Engineer: Let's start from the sequences. The target is a nuclear transport factor 2 family protein from bacteria, possibly one domain of a longer chain.
Target: METMDSLTAATADLMHRFNQVFLQHDATTLSSMIAQDCVIEKINPAPDGDRCVGRDACIALWTEIATAPGTHFDLEETCAMGNRAIIRWRFWSNEGTSIRGVNLMRVRDGLIVEAMGYVKGA
Starting binder, a 66-residue minibinder: MSDENLTDEEFDERFDQLIDDFDEMQKDPDKSEERFDELVDELKELAEIYRKQHGSAAVVRVVRPN

A model of the two together, with the target as the first chain:
């Protein structure tokens, strides 16, 4: 008897692989994870955040973030639910300050199609 | 949010409503840590509903860029 449906398991595996990009500061595998029509909604600038649209732009943005010198992420929690996922995170700047946030993810056919970022205020 | 069975479409609509709620929070110049925490709690309740209907939700350690 399965303890998790197959769609949720595939989403969880994709989130694990995505996570390794940032934990290892190695973005070379992003090319296998990102849909052609992927959209990232960024936390900046106020009030709405800019949209990053398309596979190449999303890979470029996430590569820059994953390889930014002196920074790192602490993960708090990920929950996969069918083709959706919630990621809770803390980001540490190269100056030792941090922000906490959440990403709401959507996947399709084993690829990331949407990532909506929100940060905890003040 | 009560314990109830959701169709796949209803689940997606609830998730999308929470995205809208997060968007609204981020536009508010007076946004608060309490509102963020409330919305995270609602996300986790939706995850629990999903788990009850479909077995368990997977817990995966993940890092998210800004």
């Amino acid at each position: 008897m399965e303890t998790m449906d197959s769609l949720t398991a595939a989403t969880a595996d994709l989130m694990h692989r995505f996570n390794q990009v940032f934990l290892q500061h190695d973005a070379t595998t992003l090319s296998s994870m990102i849909a052609q029509d992927c959209v990232i909604e960024k936390i900046n600038p106020a009030p709405d955040g800019d949209r990053c649209v398309g596979r190449d732009a999303c890979i470029a943005l996430w590569t820059e973030i994953a390889t930014a010198p002196g920074t790192h992420f602490d993960l708090e929690e990920t929950c996969a639910m069918g083709n959706r996922a919630i990621i809770r995170w803390r980001f540490w700047s190269n100056e030792g300050t941090s922000i906490r946030g959440v990403n709401l993810m959507r996947v399709r056919d084993g690829l990331i199609v949407e990532a909506m970022g929100y940060v905890k205020g003040a | 949010m009560s314990d109830e069975n959701l169709t796949d479409e209803e689940f997606d609509e609830r998730f999308d409503q929470l995205i809208d709620d997060f968007d609204e929070m981020q536009k508010d110049p007076d946004k608060s840590e309490e509102r963020f925490d409330e919305l995270v709690d609602e996300l986790k309740e939706l995850a629990e509903i999903y788990r009850k209907q479909h077995g368990s939700a997977a817990v995966v350690r993940v890092v998210r860029p800004n």
How does the binder sit?

Analyst: Two helices cover a sheet on the target, and a short strand follows them. In helix 1, the binder's Phe11, Phe15 and Phe22 lie on a greasy patch that includes the target's Met81, Ile86, Val102 and Leu104. Phe36 and Leu43 extend that cover from helix 2. Charges frame it: the binder's Asp12 and Asp16 pair with the target's Arg84, Asp37 with Lys120, and Lys44 with Glu77. In the strand, Val60 rests on the target's Ala12. Poses and rankings alike come from computation; no experiment stands behind them.

Engineer: The first variant puts tyrosine in place of Phe15 and methionine in place of Arg64. Phe15, in helix 1, touches the target's Met81, Arg84, Ile86 and Leu104. Arg64, in the end loop, only grazes Phe73. What happens?

Analyst: The variant ranks better and becomes the current lead. Tyr15 keeps Met81, Arg84 and Leu104, reaches Arg106, and hydrogen-bonds to the target backbone at Ala85 and Met105. Met64 now rests on the target's Leu23. The tyrosine hydroxyl probably adds polar contacts without giving up the ring, but the two changes are not separated.

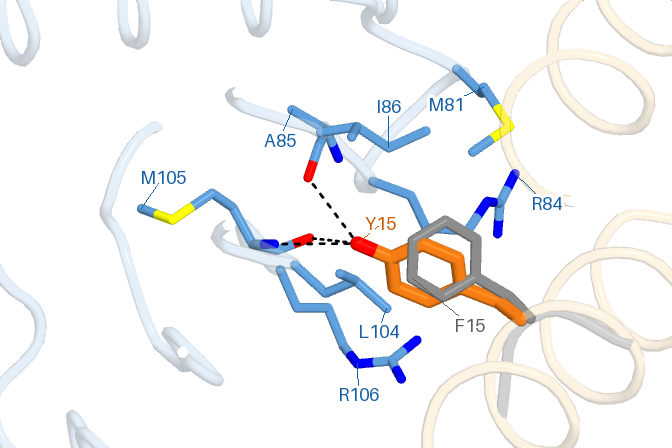
Tyrosine (orange) in place of Phe15 (gray), with target residues including Met81, Arg84, Leu104 and Arg106 in blue. Here and below, any dashes link polar atoms that lie close in one sampled model; a bond that most other predictions lack is treated as absent in the text.

Engineer: On that lead, phenylalanine replaces Tyr15 again, and glutamate replaces Val40. Val40, in helix 2, lies against the target's Arg88. Does the acid help?

Analyst: The ranking holds level, so the current lead stays. Glu40 forms salt bridges with the target's Arg88 and Arg100, while Phe15 loses the tyrosine's hydrogen bonds and returns to Ile86. New charge pairs may be offsetting lost polar contacts, though that is only an inference.

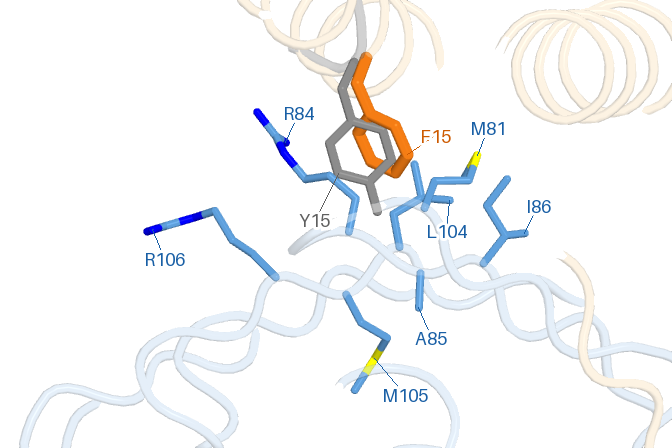
Phenylalanine in place of Tyr15, with the target's Arg84, Ile86, Leu104 and Arg106 among the residues drawn.

Engineer: Next, leucine in place of Asp12 and methionine in place of Val40. In the current lead, Asp12 makes salt bridges with the target's Arg84 and Arg106, and Val40 touches Arg88.

Analyst: The modelled interface deteriorates, and the change is not carried forward. Leu12 still lies on Arg84 but cannot pair with its charge. Met40 touches Val102 as well as Arg88. Losing an acid beside two arginines is the likelier cause, though the pair was tried together.

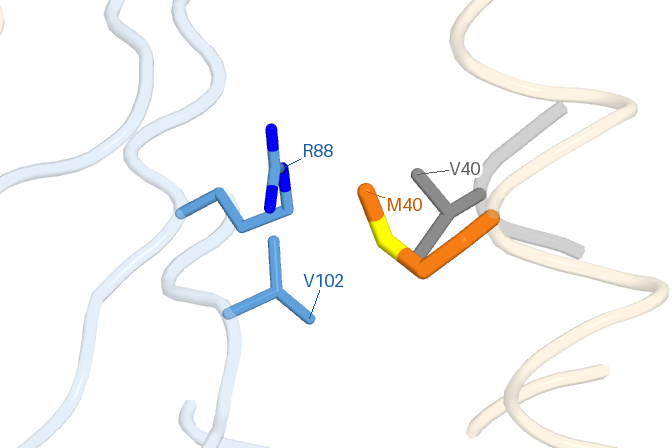
Methionine in place of Val40, with the target's Arg88 and Val102.

Engineer: Now proline in place of Asp23 and tyrosine in place of Asp37. Asp23, in helix 1, hydrogen-bonds to the target's Tyr118 but sits near the like-charged Glu41. Asp37, in helix 2, pairs with Lys120.

Analyst: This variant ranks far worse, and the lead is unchanged. The model gives no reliable placement for either new residue, so there are no contacts to interpret. Proline fits poorly within a helix, which may contribute, as may the lost partner for Lys120.

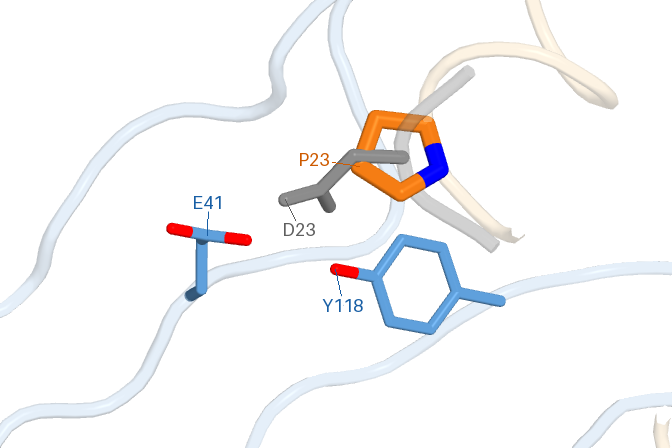
Proline in place of Asp23, with the target's Glu41 and Tyr118.

Engineer: Three changes to the current lead: phenylalanine in place of Tyr15, tyrosine in place of Lys44, and glycine in place of Ala57. Tyr15 has the contacts described earlier. Lys44, in helix 2, pairs with the target's Glu77 but has the like-charged Arg88 close by. Ala57, in a loop, has no steady contact.

Analyst: The modelled interaction gets stronger, and this variant is the new lead. Tyr44 hydrogen-bonds to Glu77 and lies against Glu77, Cys79, Ile86 and Arg88. Phe15 keeps Arg84 and Leu104, and Gly57 only brushes Asp5 and Thr8. Tyrosine may suit position 44 by engaging Glu77 without setting a positive charge near Arg88. The credit still belongs to the set.

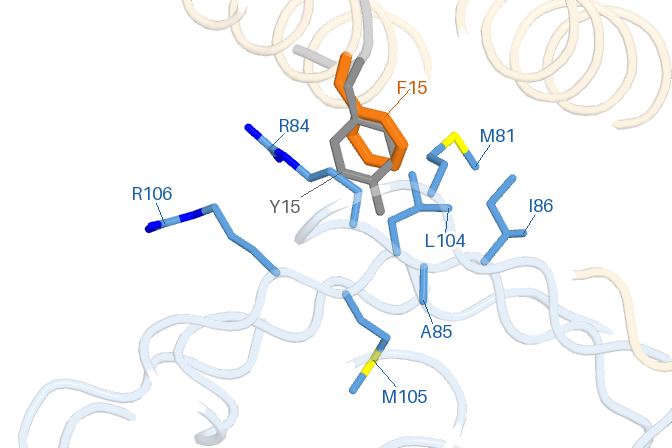
Phenylalanine in place of Tyr15, with target residues including Met81, Arg84, Leu104 and Arg106.

Engineer: On the new lead, glutamate replaces Phe22 and tyrosine replaces Arg61. Phe22, in helix 1, covers the target's Val102, Leu104 and Tyr118. Arg61, in the strand, pairs with Glu77 and touches Cys79.

Analyst: The modelled interface deteriorates sharply, so the lead stands. Glu22 keeps only Tyr118, and Tyr61 keeps Cys79 but not the salt bridge. A charged side chain is probably a poor replacement for a ring over greasy Val102 and Leu104, although the change at 61 may also contribute.

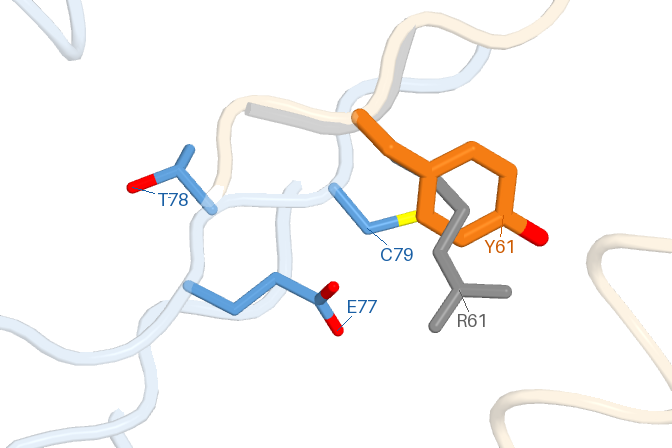
Tyrosine in place of Arg61, with the target's Glu77, Thr78 and Cys79.

Engineer: What about phenylalanine in place of Ile19, valine in place of Phe22, and valine in place of Met64? Ile19, in helix 1, touches the target's Leu104 and Met116. Phe22 is as before. Met64 lies on Leu75 and Glu76 and pairs backbone to backbone with Glu76.

Analyst: It ranks far worse and is dropped. Phe19 keeps its contacts and adds Arg106, and Val64 matches the old residue's contacts. Val22, however, loses Val102. The smaller side chain at 22 may leave greasy surface less covered, but the three changes cannot be told apart.

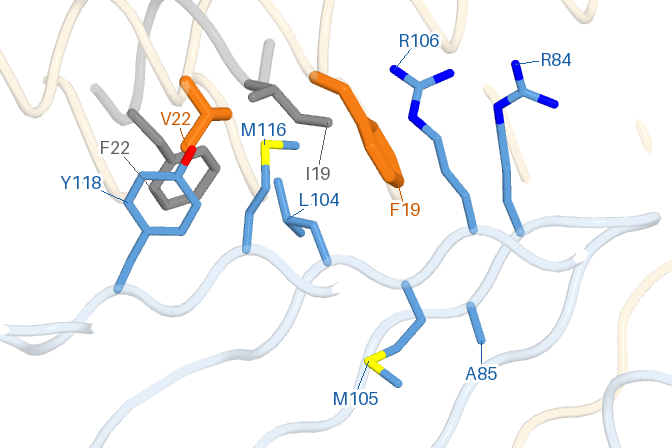
Phenylalanine in place of Ile19 and valine in place of Phe22, with target residues including Leu104, Arg106, Met116 and Tyr118.

Engineer: Another three: tyrosine in place of Phe22, aspartate in place of Met25, and lysine in place of Phe36. Met25, in helix 1, just brushes the target's Val119. Phe36, in helix 2, covers Gly101, Val102, Val119 and Lys120.

Analyst: The modelled interaction gets much weaker, and the lead holds. Tyr22 retains only Tyr118, Asp25 has no steady partner, and Lys36 merely grazes Val119, Lys120 and Gly121. Lysine at 36 exchanges a greasy ring for a positive charge near the target's own lysine, a plausible part of the loss.

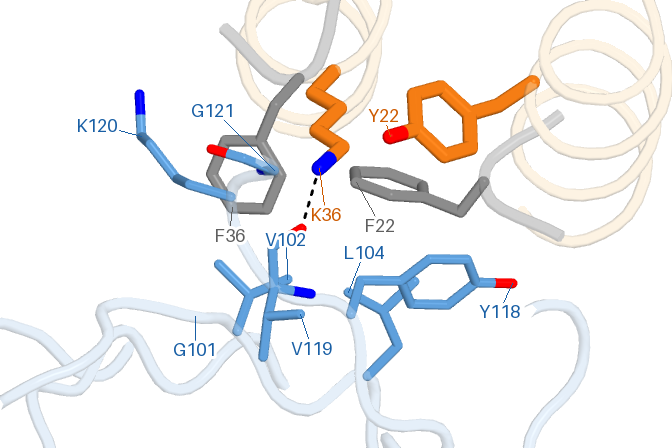
Lysine in place of Phe36 and tyrosine in place of Phe22, with target residues including Val102, Tyr118, Val119 and Lys120.

Engineer: Methionine now replaces Phe11, and arginine replaces Tyr44. Phe11, in helix 1, lies on the target's Met81 and Arg84. Tyr44 has its hydrogen bond to Glu77 and its cover over Cys79, Ile86 and Arg88.

Analyst: The variant ranks worse, and the lead is kept. Met11 only grazes Met81. Arg44 gains a salt bridge with Glu77 but sits near the like-charged Arg88 and loses the contacts with Cys79 and Ile86. That repulsion may outweigh the new pairing, with Met11 a second possible cause.

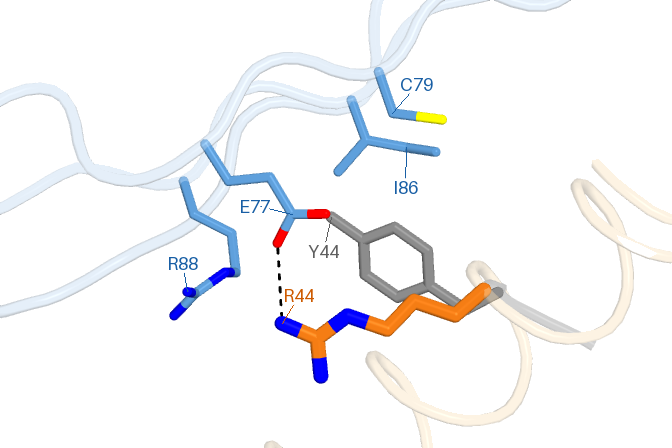
Arginine in place of Tyr44, with the target's Glu77, Cys79, Ile86 and Arg88.

Engineer: Next is a larger ring, tryptophan in place of Phe36, along with phenylalanine in place of Ala58. Ala58, in the loop before the strand, touches the target's Met4, and its backbone hydrogen-bonds to Asp5 and Thr8.

Analyst: It ranks far worse and goes no further. Trp36 keeps every contact of Phe36 and adds Tyr118, so position 36 offers no visible explanation. Phe58 reaches Met81 but loses the backbone bonds to Asp5 and Thr8. A bulky side chain may not suit that loop.

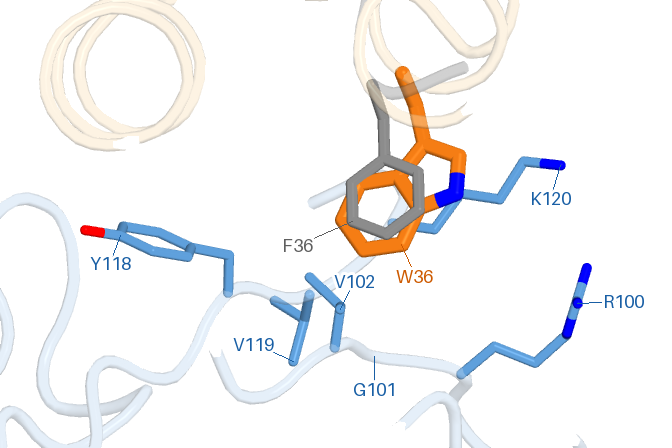
Tryptophan in place of Phe36, with target residues including Gly101, Val102, Tyr118 and Lys120.

Engineer: Then aspartate in place of Tyr44, with arginine in place of Met64. The old residues are the tyrosine over Glu77 and Arg88, and the methionine on Leu75 and Glu76.

Analyst: No real movement: the variant ranks about level, and the current lead remains. Asp44 has no steady contact with the target. Arg64 gives up the side-chain packing but keeps its backbone pairing with Glu76. The contacts do not explain why so little changes, and they caution against treating Tyr44 as indispensable.

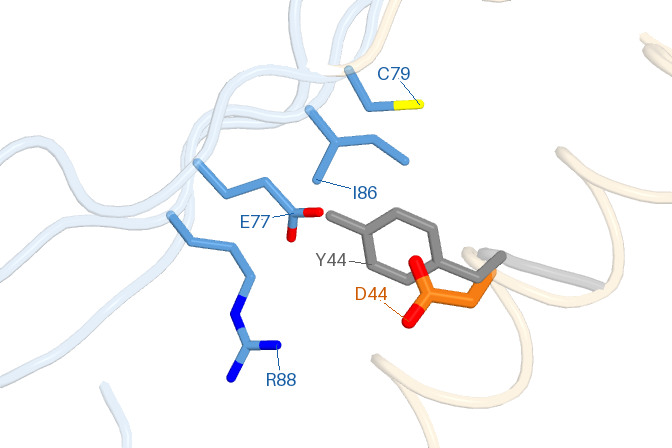
Aspartate in place of Tyr44, with the target's Glu77, Cys79, Ile86 and Arg88.

Engineer: Arginine again replaces Met64, this time with glutamine in place of Pro65. Met64 has the same contacts as before, and Pro65, next along the end loop, has no steady contact.

Analyst: The modelled interface improves, giving a new current lead. Gln65's side chain hydrogen-bonds to the target's Asn19 and to the backbone of His16. It also lies against His16, Asn19 and Leu23, while its backbone pairs with Leu75. Arg64 keeps only the backbone pairing with Glu76. A polar side chain plausibly suits this polar spot, but the two changes arrive together.

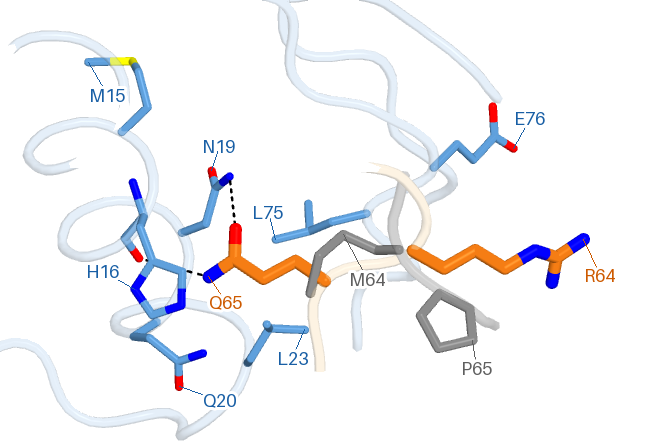
Glutamine in place of Pro65 and arginine in place of Met64, the old binder laid onto the new pose, with target residues including His16, Asn19, Leu23 and Glu76.

Engineer: On this lead, tyrosine replaces Phe11, glutamine replaces His54, and tyrosine replaces Arg61. Phe11 touches the target's Met81. His54, late in helix 2, touches Met4. Arg61 pairs with Glu77 and lies on Cys79.

Analyst: The variant ranks far worse, so the lead stays. Tyr11 has no steady contact, Gln54 only brushes Asp5, and Tyr61 is left with a backbone pairing to Thr78. Losing the positive charge opposite Glu77 may matter, but three positions changed.

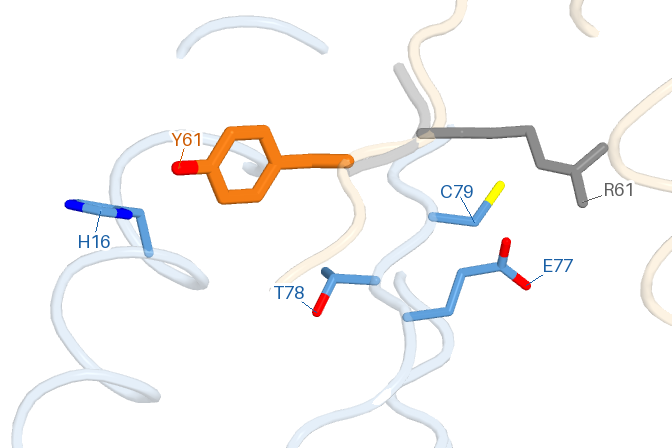
Tyrosine in place of Arg61, with the target's His16, Glu77, Thr78 and Cys79.

Engineer: Valine in place of Phe22, aspartate in place of Glu33, and valine in place of Ala58 come next. Phe22 covers Val102, Leu104 and Tyr118. Glu33, in helix 2, touches the target's Lys120, and Ala58 makes its backbone bonds to Asp5 and Thr8.

Analyst: The modelled interaction weakens greatly, and nothing is carried forward. Val22 keeps only Tyr118. Asp33 stays on Lys120 and hydrogen-bonds to the backbone of Gly121. Val58 shifts to Ala12 and a backbone pairing with Ala80. Reduced greasy cover at 22 is again a reasonable suspect, not a proven one.

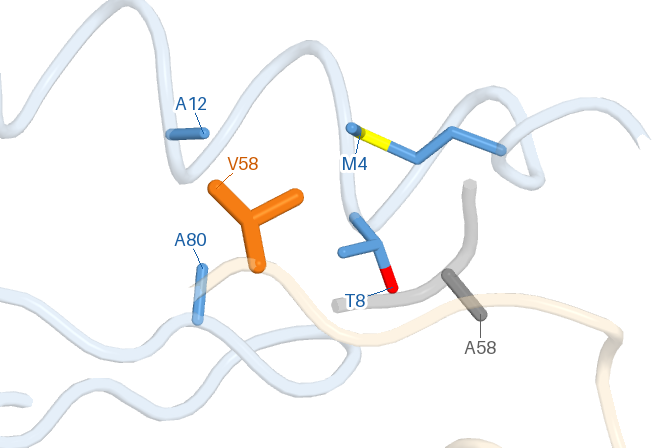
Valine in place of Ala58, the old binder laid onto the new pose, with the target's Met4, Thr8, Ala12 and Ala80.

Engineer: Histidine replaces Gly57, and leucine replaces Val63. Gly57 barely meets the target's Asp5 and Thr8, while Val63, in the strand, lies on Glu77.

Analyst: The ranking is essentially unchanged, so the current lead stays. His57 now rests on Asp5, and Leu63 remains on Glu77, but neighboring Ala58 loses its backbone bond to Asp5. Swapping one greasy side chain for another at 63 probably alters little.

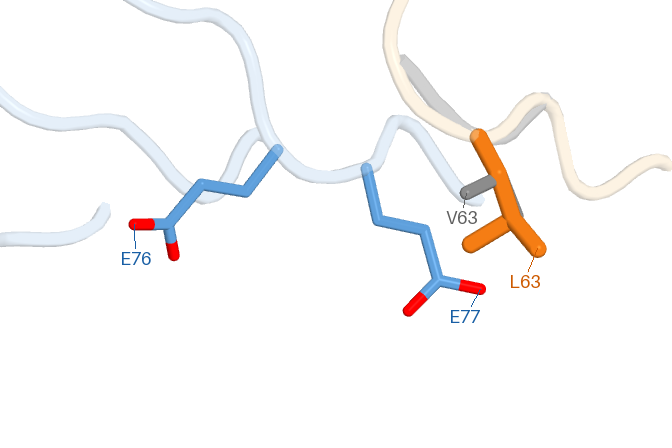
Leucine in place of Val63, with the target's Glu76 and Glu77.

Engineer: Three more: methionine in place of Tyr44, histidine in place of Tyr50, and glycine in place of Ala58. Tyr44 bonds to Glu77 and covers Cys79 and Arg88. Tyr50, in helix 2, touches the target's Met4, Met81 and Gly82. Ala58 still has its two backbone bonds.

Analyst: This one ranks worse, and the lead is retained. Met44 touches only Cys79, His50 loses Gly82, and Gly58 exchanges its backbone bonds to Asp5 and Thr8 for a pairing with Ala80. Methionine cannot replace tyrosine's hydrogen bond to Glu77, which may account for some of the drop.

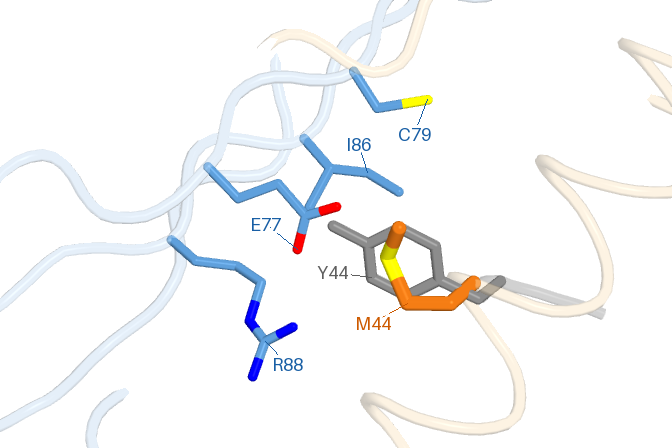
Methionine in place of Tyr44, with the target's Glu77, Cys79, Ile86 and Arg88.

Engineer: Glutamate goes in place of Asp12, and leucine in place of Gln65. Asp12 pairs with the target's Arg84. Gln65 has its bonds to His16 and Asn19, its contact with Leu23 and its backbone pairing with Leu75.

Analyst: The modelled interface deteriorates, leaving the lead as it was. Glu12 still pairs with Arg84, but Leu65 has no steady contact at all. Leucine's side chain cannot hydrogen-bond, so position 65 is the likelier source of the loss, though the variant does not isolate it.

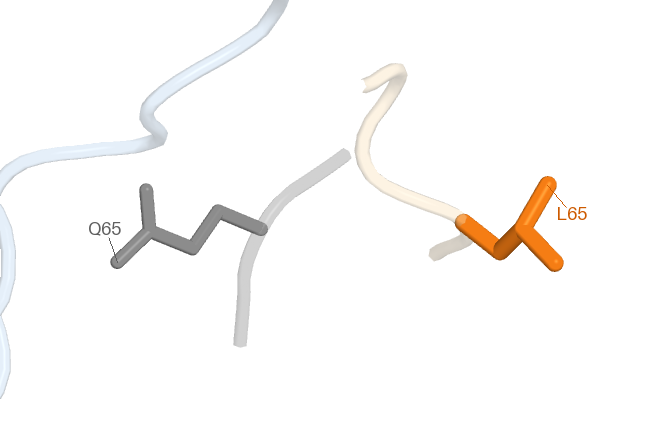
Leucine in place of Gln65, the old binder laid onto the new pose, with no target residue close enough to be drawn.

Engineer: Leucine replaces Phe11, and isoleucine replaces Leu43. Phe11 touches the target's Met81, and Leu43, in helix 2, touches Ile86 and Leu104.

Analyst: The two rank about equal, and the current lead stays. Leu11 has no steady contact, and Ile43 keeps Ile86 but not Leu104. Phe15 picks up Met81, which may compensate for Phe11. Both new side chains are also still greasy.

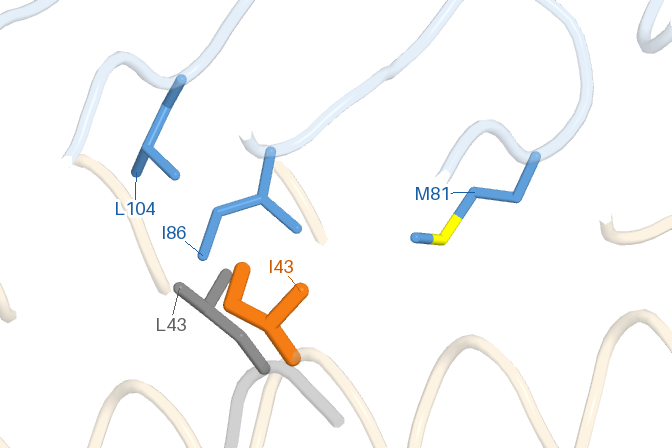
Isoleucine in place of Leu43, with the target's Met81, Ile86 and Leu104.

Engineer: Glutamate replaces Arg61, and serine replaces Val62. Arg61 has its salt bridge with Glu77 and contact with Cys79. Val62, beside it in the strand, pairs backbone to backbone with the target's Thr78.

Analyst: The variant ranks far worse, so the lead does not move. Glu61 turns to a hydrogen bond with His16, and Ser62 loses the Thr78 pairing, only grazing Leu75 and Glu76. Reversing the charge opposite Glu77 is a likely cause, with the lost strand pairing another.

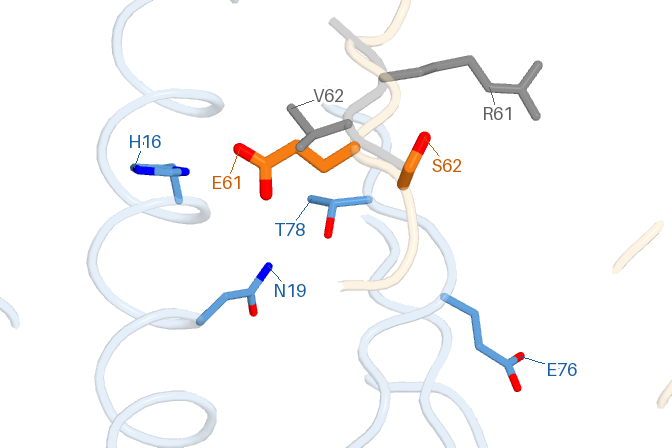
Glutamate in place of Arg61 and serine in place of Val62, the old binder laid onto the new pose, with the target's His16, Asn19, Glu76 and Thr78.

Engineer: Which design stands as the overall best?

Analyst: The lead that gained Gln65. It differs from the start by tyrosine at 44, glycine at 57 and glutamine at 65, and it ranks far better than the start.
Best design: MSDENLTDEEFDERFDQLIDDFDEMQKDPDKSEERFDELVDELYELAEIYRKQHGSGAVVRVVRQN

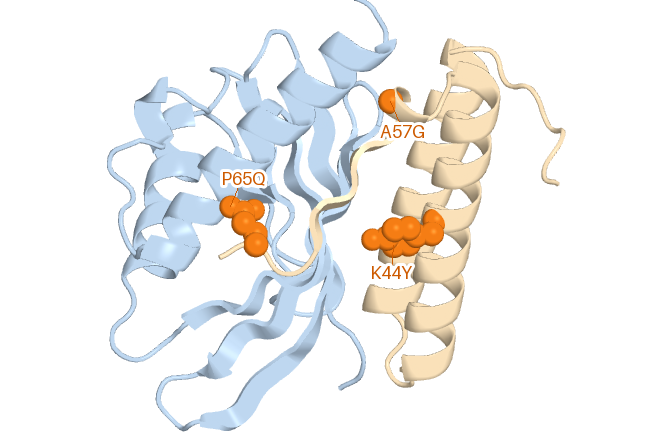
The whole final complex, target pale blue and binder pale orange, with the side chains that differ from the start as orange spheres.

Engineer: What does this target want from a binder?

Analyst: The predictions favor a greasy center. Phenylalanine at 22 and 36 looks most worth keeping: every variant that replaces either ranks far worse, even with tyrosine at 22 or tryptophan at 36, though always alongside other changes. Position 15 accepts phenylalanine or tyrosine. Position 11 seems to tolerate leucine, while methionine and tyrosine there appear only in weaker variants.

Around that center, they favor charges opposite to the target's: acids at 12 and 16 facing Arg84, an acid at 37 facing Lys120, and arginine at 61 facing Glu77. Tyrosine or glutamate at 61 appears only in variants that rank far worse. At 44, tyrosine is the residue carried forward, but aspartate holds level, so its value is less certain. Arginine there sits near Arg88 in a variant that ranks worse.

At the end of the chain, they favor backbone pairing along the target's edge, from Glu76 to Ala80, and a polar glutamine at 65 to reach His16 and Asn19. Position 64 looks permissive, while alanine at 58 is the safer choice.

What to avoid is a charge in the greasy center, a like charge beside Arg88 or Lys120, and proline within helix 1. Most of these lessons come from combined changes, so single-change variants would be the way to test them.